# Shaping a nanobody against a plasmid stabilization protein

The target is a bacterial plasmid stabilization system protein, or possibly one domain of it. The binding site is a face of β-strands mixing aromatic and charged side chains, bordered by loops and a helix.

Target sequence: MKWRIGYSKEADKFIQKHNIRIEVREEMKKFLIKMKGENVNIDLRKLSGEWKGYYRLRKGKLRIIFEVSKSERFLFVEKIDFRGDVYK

Starting nanobody: QVQLVESGGGLVQAGGSLRLSCAASGYTSILRQMGWYRQAPGKERELVAGIRILSGITYYADSVKGRFTISRDNAKNTVYLQMNSLKPEDTAVYYCAASVSKLSGPDYWGQGTQVTVSS

Co-folded model of the target and the binder:
């Protein structure tokens, strides 16, 4: 089955404001390639605490926080921002 | 649009058990989190238990850990709260709630169901 990508309202607004939908989609595809065990260069971290179950992916100043459901083959992008934001 | 309907509330003696149900209908595919809140007279509404729909991770208020269990039936879009070892302090109106993201507060609320625990 094909994987789907969903976006929170806040993430979708950020994507539209900065016109980065293609870039975000490409980073999510790299995550899927890495999940299959293939070599791909991504800055990925599994989160803990109140963000348990989420991942953080960085590319340049871009930071993407998302949740994964392997059973539903679904990636949910919760938050996107640029590094250095104090009010994340 | 999403609608939430609670059931299973009632009167029970201390030490007893109840099972609450919350059925979600409508555009339920947008939901990311479901759970239960409660409000006792004169108190603020507080979180009781919740479940992350995608990951299945559950979480509980300290006051109910070990006594209450939240679970979800994916096929029916229904969330359950099994309440064991009930105490008079658990007396409250219990509300089902659902959110479209982790960062938003609850976006949808049920009408509430009364749980009364007598000594």
């Amino acid at each position: 089955m094909k994987w789907r990508i969903g976006y929170s309202k806040e993430a979708d607004k950020f994507i539209q404001k900065h016109n980065i939908r293609i870039e975000v989609r490409e980073e999510m595809k790299k995550f899927l390639i890495k999940m299959k065990g293939e070599n791909v260069n991504i800055d990925l971290r599994k989160l803990s605490g109140e963000w348990k179950g989420y991942y953080r992916l960085r590319k340049g100043k871009l930071r993407i926080i998302f949740e994964v459901s392997k059973s539903e083959r679904f990636l949910f992008v919760e938050k996107i921002d640029f590094r250095g934001d104090v009010y994340k | 649009q999403v609608q939430l309907v609670e059931s299973g509330g009632g009167l029970v003696q201390a030490g007893g058990s109840l099972r609450l149900s919350c059925a979600a209908s409508g555009y339920t595919s947008i939901l990311r989190q479901m759970g239960w809140y409660r409000q006792a007279p004169g108190k603020e509404r507080e979180l009781v238990a919740g479940i992350r729909i995608l990951s299945g991770i559950t979480y509980y208020a300290d006051s109910v850990k070990g006594r209450f269990t939240i679970s979800r039936d994916n096929a029916k879009n229904t969330v359950y709260l099994q309440m064991n070892s009930l105490k008079p302090e658990d007396t409250a109106v219990y509300y089902c709630a659902a959110s479209v993201s982790k960062l938003s507060g609850p976006d949808y609320w049920g009408q509430g169901t009364q749980v009364t625990v007598s000594s």

All structures and binding changes here come from a computational model that judges predicted interfaces, and none is measured. Each round alters the best design so far and is compared with it. Numbering runs sequentially along each chain rather than following an antibody scheme. Residues belong to the nanobody unless marked as the target's, and CDR1, CDR2 and CDR3 are its binding loops.

## Arg52→Gly + Lys102→Arg + Leu103→Arg

Q: What happens when CDR2 loses an arginine and CDR3 gains two?

A: The variant ranks lower. Arg52 had formed a salt bridge with target Glu67, while Lys102 and Leu103 lay against target Trp51 and hydrogen-bonded to target Glu78 through their backbones. No reliable pose emerges, and the swaps cannot be judged separately.

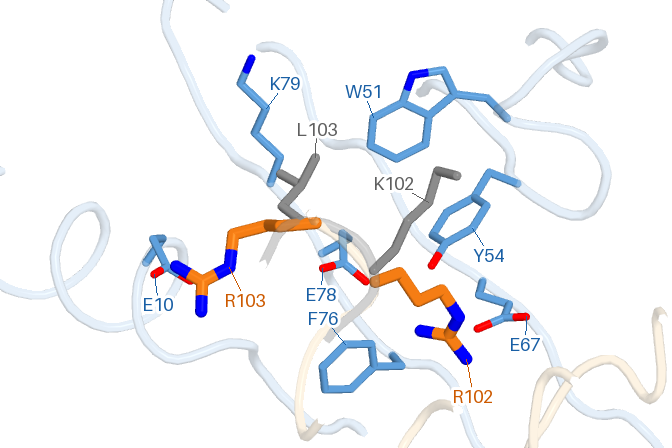
Lys102→Arg + Leu103→Arg overlaid on the earlier pose near target Trp51 and Glu78, with old side chains gray, new ones orange and target residues blue. In every panel, a dashed line is a polar contact in that particular model; a bond that most other predictions lack is treated as absent in the text.

## Arg52→Tyr + Ile57→Trp + Val100→Met

Q: How do two aromatics and a methionine fare?

A: They rank lower, with no trustworthy pose. Arg52 had rested on target Tyr54, Ile57 on target Lys52, and Val100 had grazed target Phe76. The new side chains may fit these spaces poorly.

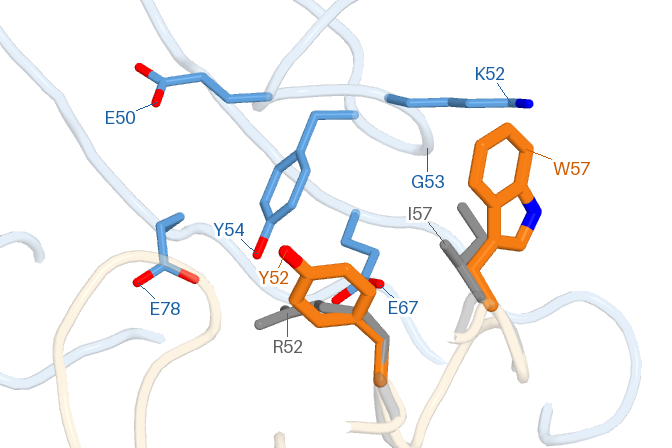
Ile57→Trp + Arg52→Tyr overlaid on the earlier pose near target Lys52, Tyr54 and Glu67.

## Ile57→Val + Val100→Glu + Asp107→Ala

Q: What if CDR2 is trimmed and CDR3's negative charge moves?

A: This design ranks far higher and becomes the best so far. Glu100 forms a salt bridge with target Lys9, where valine offered no charge. Val57 still meets target Lys52, position 107 stays out of contact, and Ser55 loses its hydrogen bond to target Glu67. The new charge pair plausibly helps, though it is not tested alone.

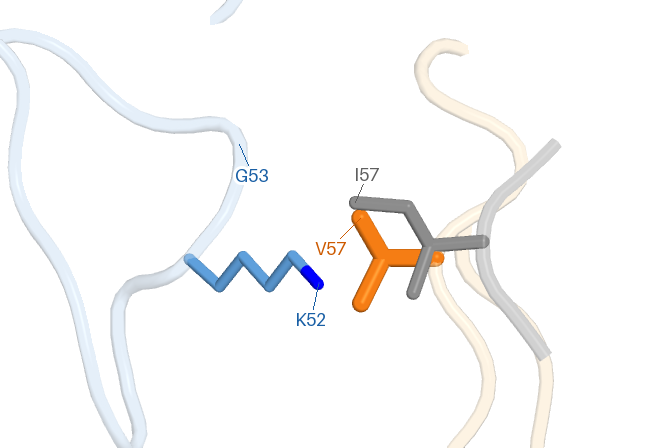
Ile57→Val beside target Lys52 and Gly53.

## Arg32→His + Arg52→Lys + Leu54→Val

Q: How do shorter side chains do in CDR1 and CDR2?

A: The ranking falls far lower, and the pose is uncertain. Arg32 and Leu54 had both covered target Phe74 and Phe76, and Arg52 had bonded to target Tyr54 and Glu67. The replacements may lack the reach.

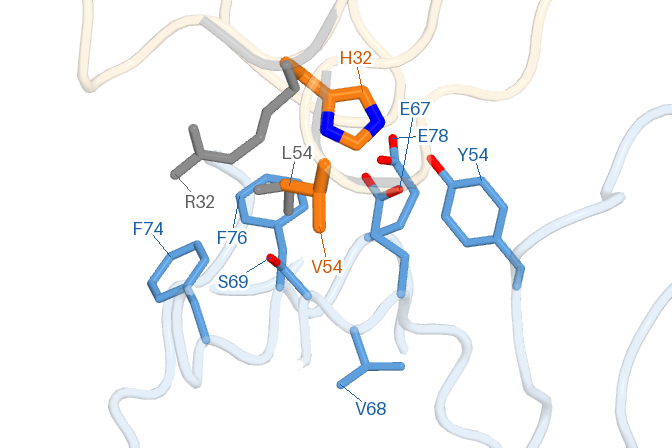
Leu54→Val + Arg32→His overlaid on the earlier pose near target Phe74 and Phe76.

## Leu54→Phe + Glu100→Thr + Lys102→Arg

Q: What comes of enlarging two residues and neutralizing another?

A: The result ranks far lower, without a dependable pose. Threonine cannot keep the salt bridge to target Lys9. Phenylalanine and arginine may also crowd the spaces beside target Phe76 and Trp51, respectively.

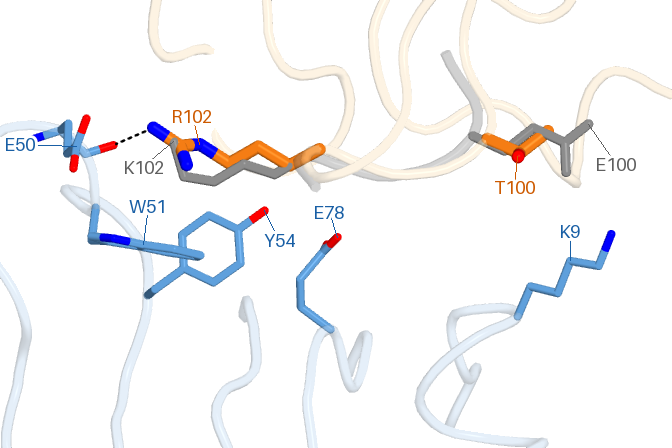
Lys102→Arg + Glu100→Thr near target Lys9, Trp51 and Glu78.

## Arg32→Val + Leu54→Asp + Glu100→Gln

Q: What if charge changes in all three loops?

A: This variant ranks far lower. Its placement is unresolved, but Asp54 would bring a negative charge beside target Glu67 and the target's phenylalanines, a likely mismatch. Val32 shortens the cover over those rings, and Gln100 lacks the charge that paired with target Lys9.

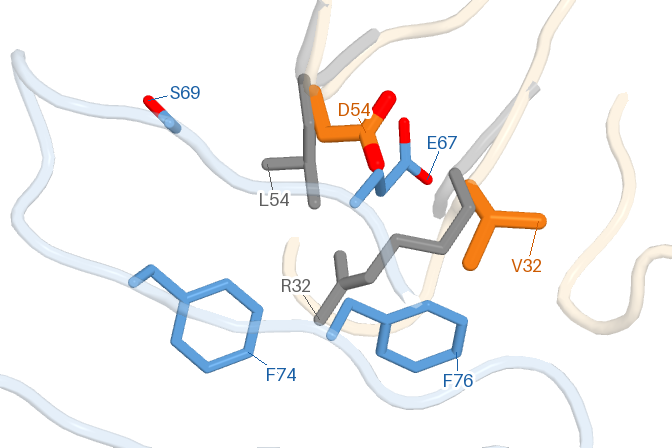
Leu54→Asp + Arg32→Val overlaid on the earlier pose near target Glu67, Phe74 and Phe76.

## Lys102→Asn

Q: How does a short, neutral amide compare with lysine in CDR3?

A: Asparagine ranks far lower. Lysine had hydrogen-bonded to the backbone of target Glu50 and lain along target Trp51, Tyr54 and Glu78. Asparagine bonds to target Tyr54 and Glu67 but no longer reaches target Glu50 or Trp51. CDR2 gains hydrogen bonds, while Arg32, Ser101 and Leu103 each lose a contact. Lysine's long, positively tipped chain seems to suit this aromatic, acidic pocket.

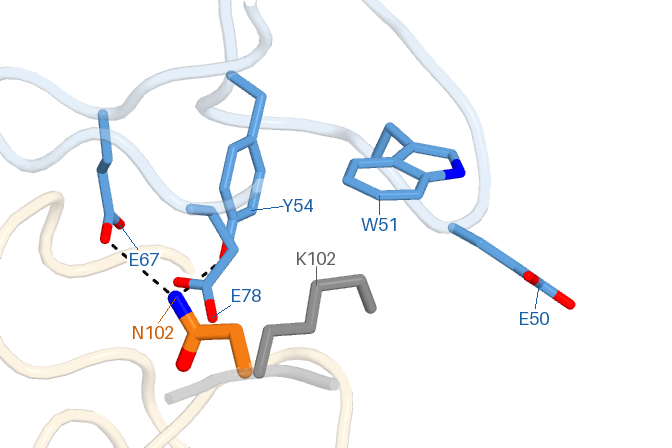
Lys102→Asn among target Glu50, Trp51, Tyr54, Glu67 and Glu78.

## Arg32→Met + Arg52→Tyr + Glu100→Tyr

Q: What follows when three charged residues become neutral?

A: The design ranks far lower and has no convincing pose. The tyrosines cannot retain the salt bridges to target Glu67 and Lys9, and methionine replaces the arginine over target Phe74 and Phe76. Any of these could matter.

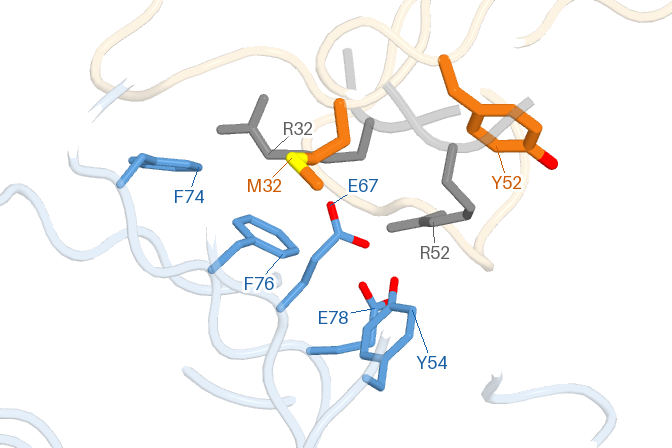
Arg32→Met + Arg52→Tyr near target Tyr54, Glu67, Phe74 and Phe76.

## Ser29→Phe

Q: What does an aromatic ring in CDR1 do?

A: The ranking stays about level, and Ser29 is kept. Neither residue makes a lasting contact with the target, so the ring apparently has nothing to rest against.

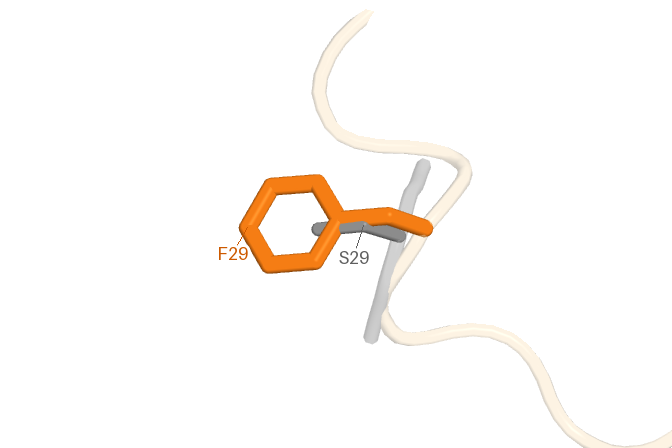
Ser29→Phe, with no target residue near enough to draw.

## Ser55→Asn + Ser99→Lys + Gly105→Pro

Q: How do an amide, a lysine and a proline fare together?

A: They rank higher, and all three carry forward. Serine had only brushed target Gly53 and Glu67, whereas the longer Asn55 hydrogen-bonds to that glutamate. Positions 99 and 105 make no steady contact before or after. Proline might stiffen CDR3, but its share is unknown.

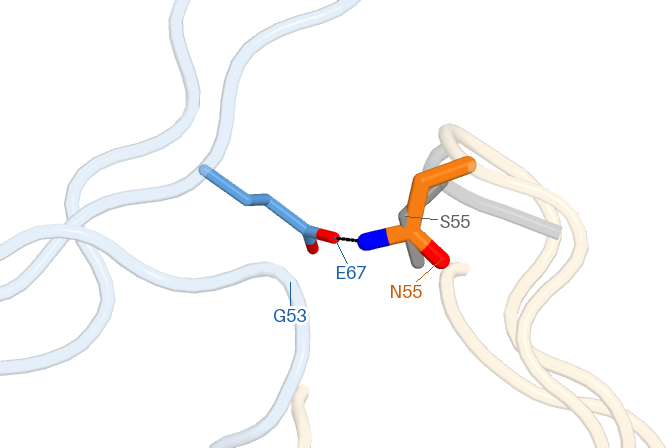
Ser55→Asn beside target Gly53 and Glu67.

## Arg32→Glu + Arg52→Thr + Asn55→Thr

Q: What about a charge reversal and two threonines?

A: The combination ranks far lower, with no credible pose. Arg32 had covered the target's phenylalanines, Arg52 had bonded to the backbone of target Lys52, and Asn55 to target Glu67. Glutamate probably suits aromatic faces less well than arginine does, and Thr55 may fall short of its partner.

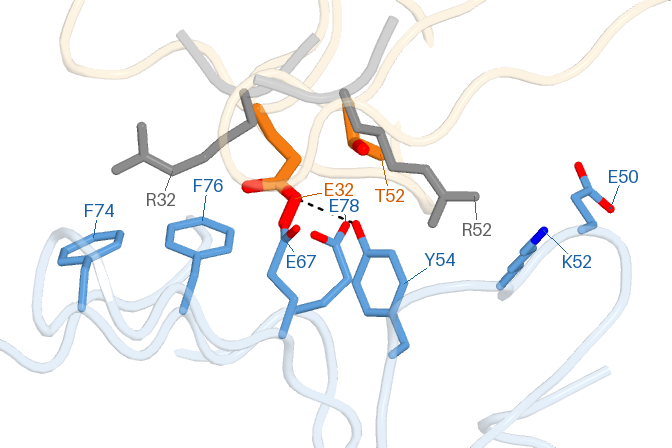
Arg32→Glu + Arg52→Thr near target Lys52, Tyr54, Phe74 and Phe76.

## Arg32→Thr + Arg52→Tyr + Leu103→Trp

Q: What happens when both arginines change and Leu103 grows?

A: Far lower is where this design ranks, and its pose is unsettled. Leu103 had nestled against target Trp51, Glu78 and Lys79, where tryptophan may be too large. The arginines' contacts with target Phe74, Phe76 and Tyr54 are disturbed too, so the cause is unclear.

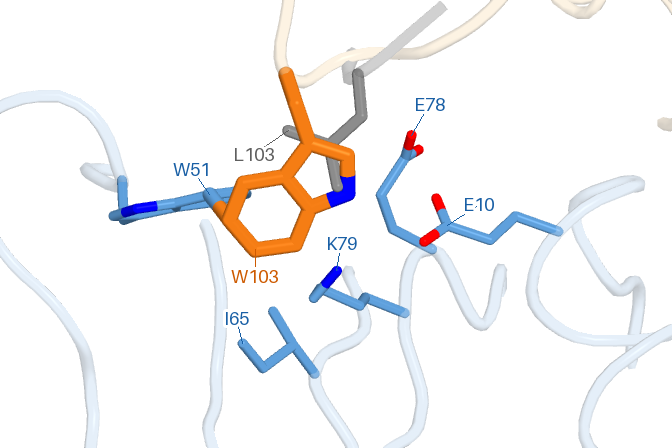
Leu103→Trp near target Trp51, Glu78 and Lys79.

## Arg52→Gly

Q: What does removing this CDR2 side chain do by itself?

A: Glycine ranks higher and joins the best design so far. Arg52, by now without its salt bridge, had touched target Tyr54 and bonded to the backbone of target Lys52. Gly52 makes no steady contact, so contacts do not explain the gain. Perhaps the loop settles more easily. The same swap appeared in the first round's lower-ranked variant, which shows how little a group reveals about one member.

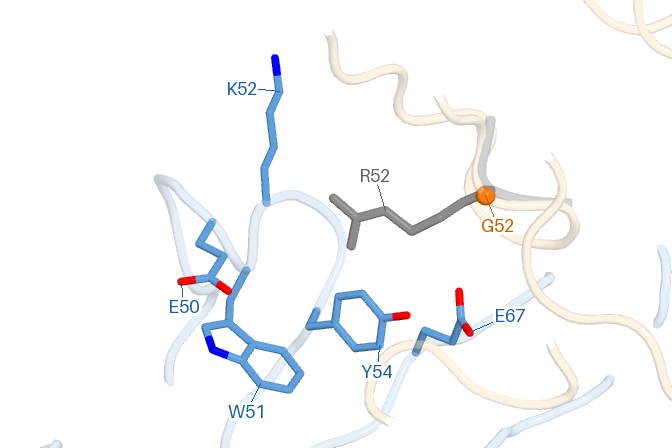
Arg52→Gly near target Lys52, Tyr54 and Glu67.

## Arg32→Phe + Asn55→Leu + Ser101→Ala

Q: How does a more hydrophobic interface do?

A: It ranks far lower, and no firm pose is found. Leucine and alanine cannot make the side-chain hydrogen bonds that Asn55 gave target Glu67 and Ser101 gave target Glu78. Any packing of Phe32 on the target's phenylalanines apparently fails to compensate.

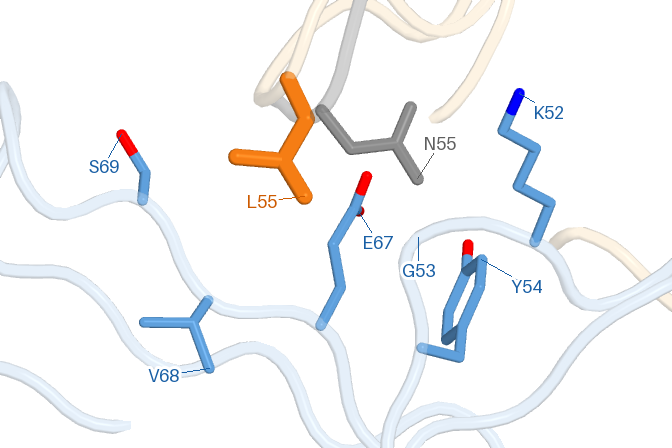
Asn55→Leu near target Gly53, Glu67 and Ser69.

## Asn55→Leu

Q: What does this CDR2 leucine do alone?

A: It ranks lower. Leucine touches target Gly53 and Ser69 but gives up the hydrogen bond to target Glu67. Leu54 also slips off target Phe76, and Lys102 loses its packing on target Glu78. Similar size without polarity seems insufficient.

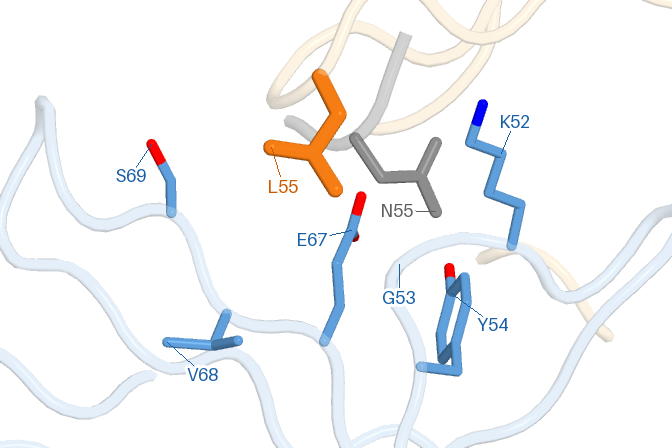
Asn55→Leu beside target Gly53, Glu67 and Ser69.

## Val57→Asp + Ser101→Tyr + Lys102→His

Q: What comes of an acid in CDR2 and two rings in CDR3?

A: The variant ranks far lower. Aspartate could in principle pair with target Lys52, which valine had touched, but no reliable pose shows this. Tyrosine adds bulk beside target Phe76 and Glu78, and histidine probably lacks lysine's reach toward target Glu50.

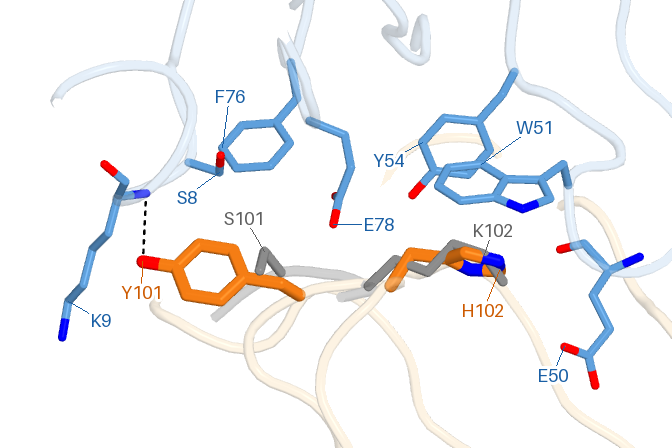
Lys102→His + Ser101→Tyr near target Glu50, Trp51, Phe76 and Glu78.

## Asn55→Ser

Q: What if position 55 returns to its starting residue?

A: Serine ranks far lower. It merely skims target Gly53 and Glu67, the hydrogen bond disappears, and Leu54 loses touch with target Phe76. Together with the leucine result, this suggests that both length and hydrogen bonding matter here.

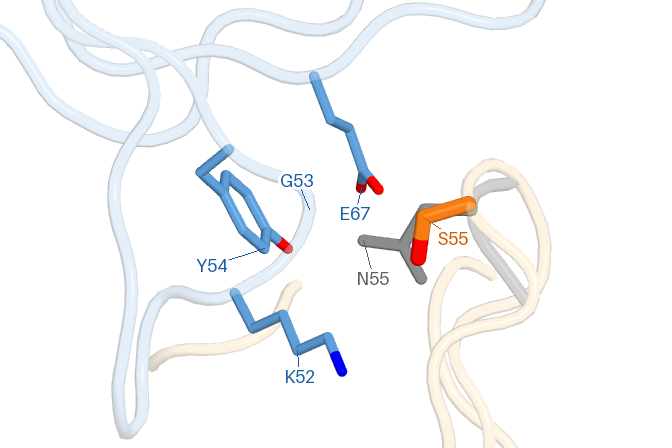
Asn55→Ser beside target Gly53 and Glu67.

## Leu54→Val

Q: How does a smaller hydrophobic residue do in CDR2?

A: The design ranks lower. Valine keeps contact with target Glu67, Ser69 and Phe74 and adds target Val68, but misses target Phe76. Leucine's extra carbon seems to let it span both rings.

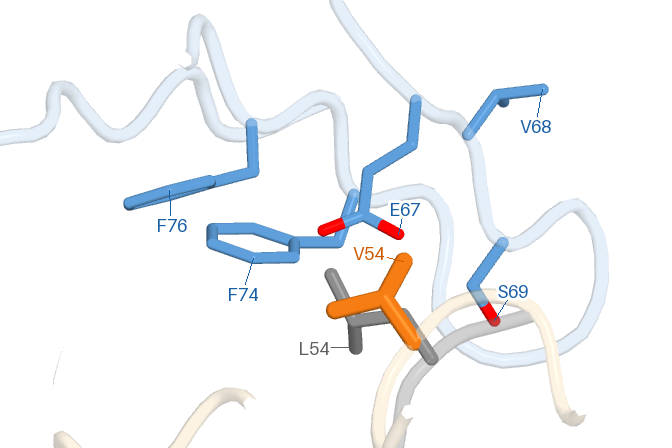
Leu54→Val near target Val68, Phe74 and Phe76.

## Arg32→Leu + Val57→Tyr + Ser101→Tyr

Q: How do a leucine and two tyrosines fare?

A: They rank far lower. Tyr57 adds contact with target Gly53, and Tyr101 reaches target Ser8 and hydrogen-bonds to target Glu10 and the backbone of target Lys9. However, position 101 loses its bond to target Glu78, and Leu32 misses target Phe74. Leu54 and Lys102 lose packing on target Phe76 and Glu78, respectively. New contacts at the rim seem to cost the central fit.

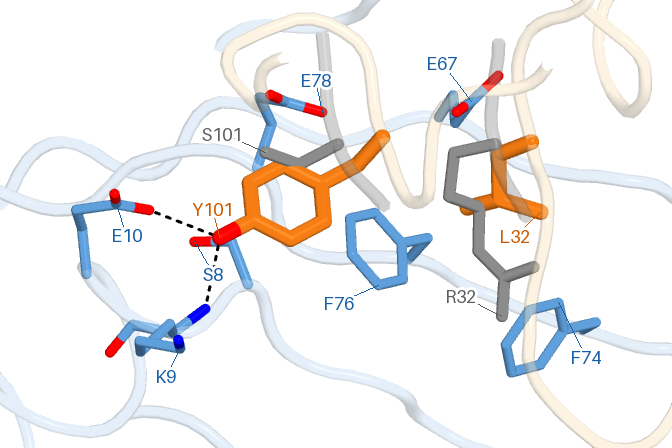
Ser101→Tyr + Arg32→Leu near target Lys9, Glu10, Phe74, Phe76 and Glu78.

## The resulting design

The best design overall carries Arg52→Gly + Ser55→Asn + Ile57→Val + Ser99→Lys + Val100→Glu + Gly105→Pro + Asp107→Ala. It ranks far higher than the start, and its interface is predicted with confidence.

Final nanobody: QVQLVESGGGLVQAGGSLRLSCAASGYTSILRQMGWYRQAPGKERELVAGIGILNGVTYYADSVKGRFTISRDNAKNTVYLQMNSLKPEDTAVYYCAAKESKLSPPAYWGQGTQVTVSS

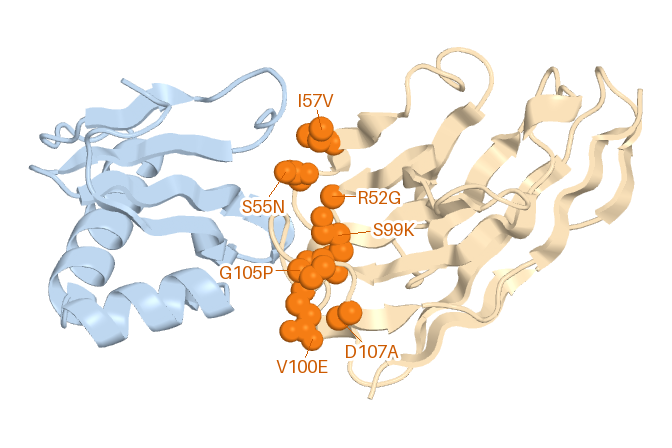
The whole final complex, with the target pale blue, the nanobody pale orange and side chains that differ from the start as orange spheres.

## What this target wants from a binder

The predictions favor a long, positive Lys102 among target Glu50, Trp51, Tyr54 and Glu78, a hydrophobic Leu54 spanning target Phe74 and Phe76, and an Asn55 amide that reaches target Glu67. They also prefer glycine to arginine at position 52. Single swaps support each of these choices.

The evidence is less direct for positions changed only in groups. There, the favored design has Arg32 over the target's phenylalanines, an acidic Glu100 facing target Lys9, and a small, polar Ser101 bonding to target Glu78. Modest hydrophobic residues complete the interface, with Val57 against target Lys52 and Leu103 against target Trp51 and Lys79.

The predictions discourage shortening positions 54, 55 or 102 and making position 55 nonpolar. They also weigh against replacing several central residues at once, even when larger side chains pick up extra contacts at the edge.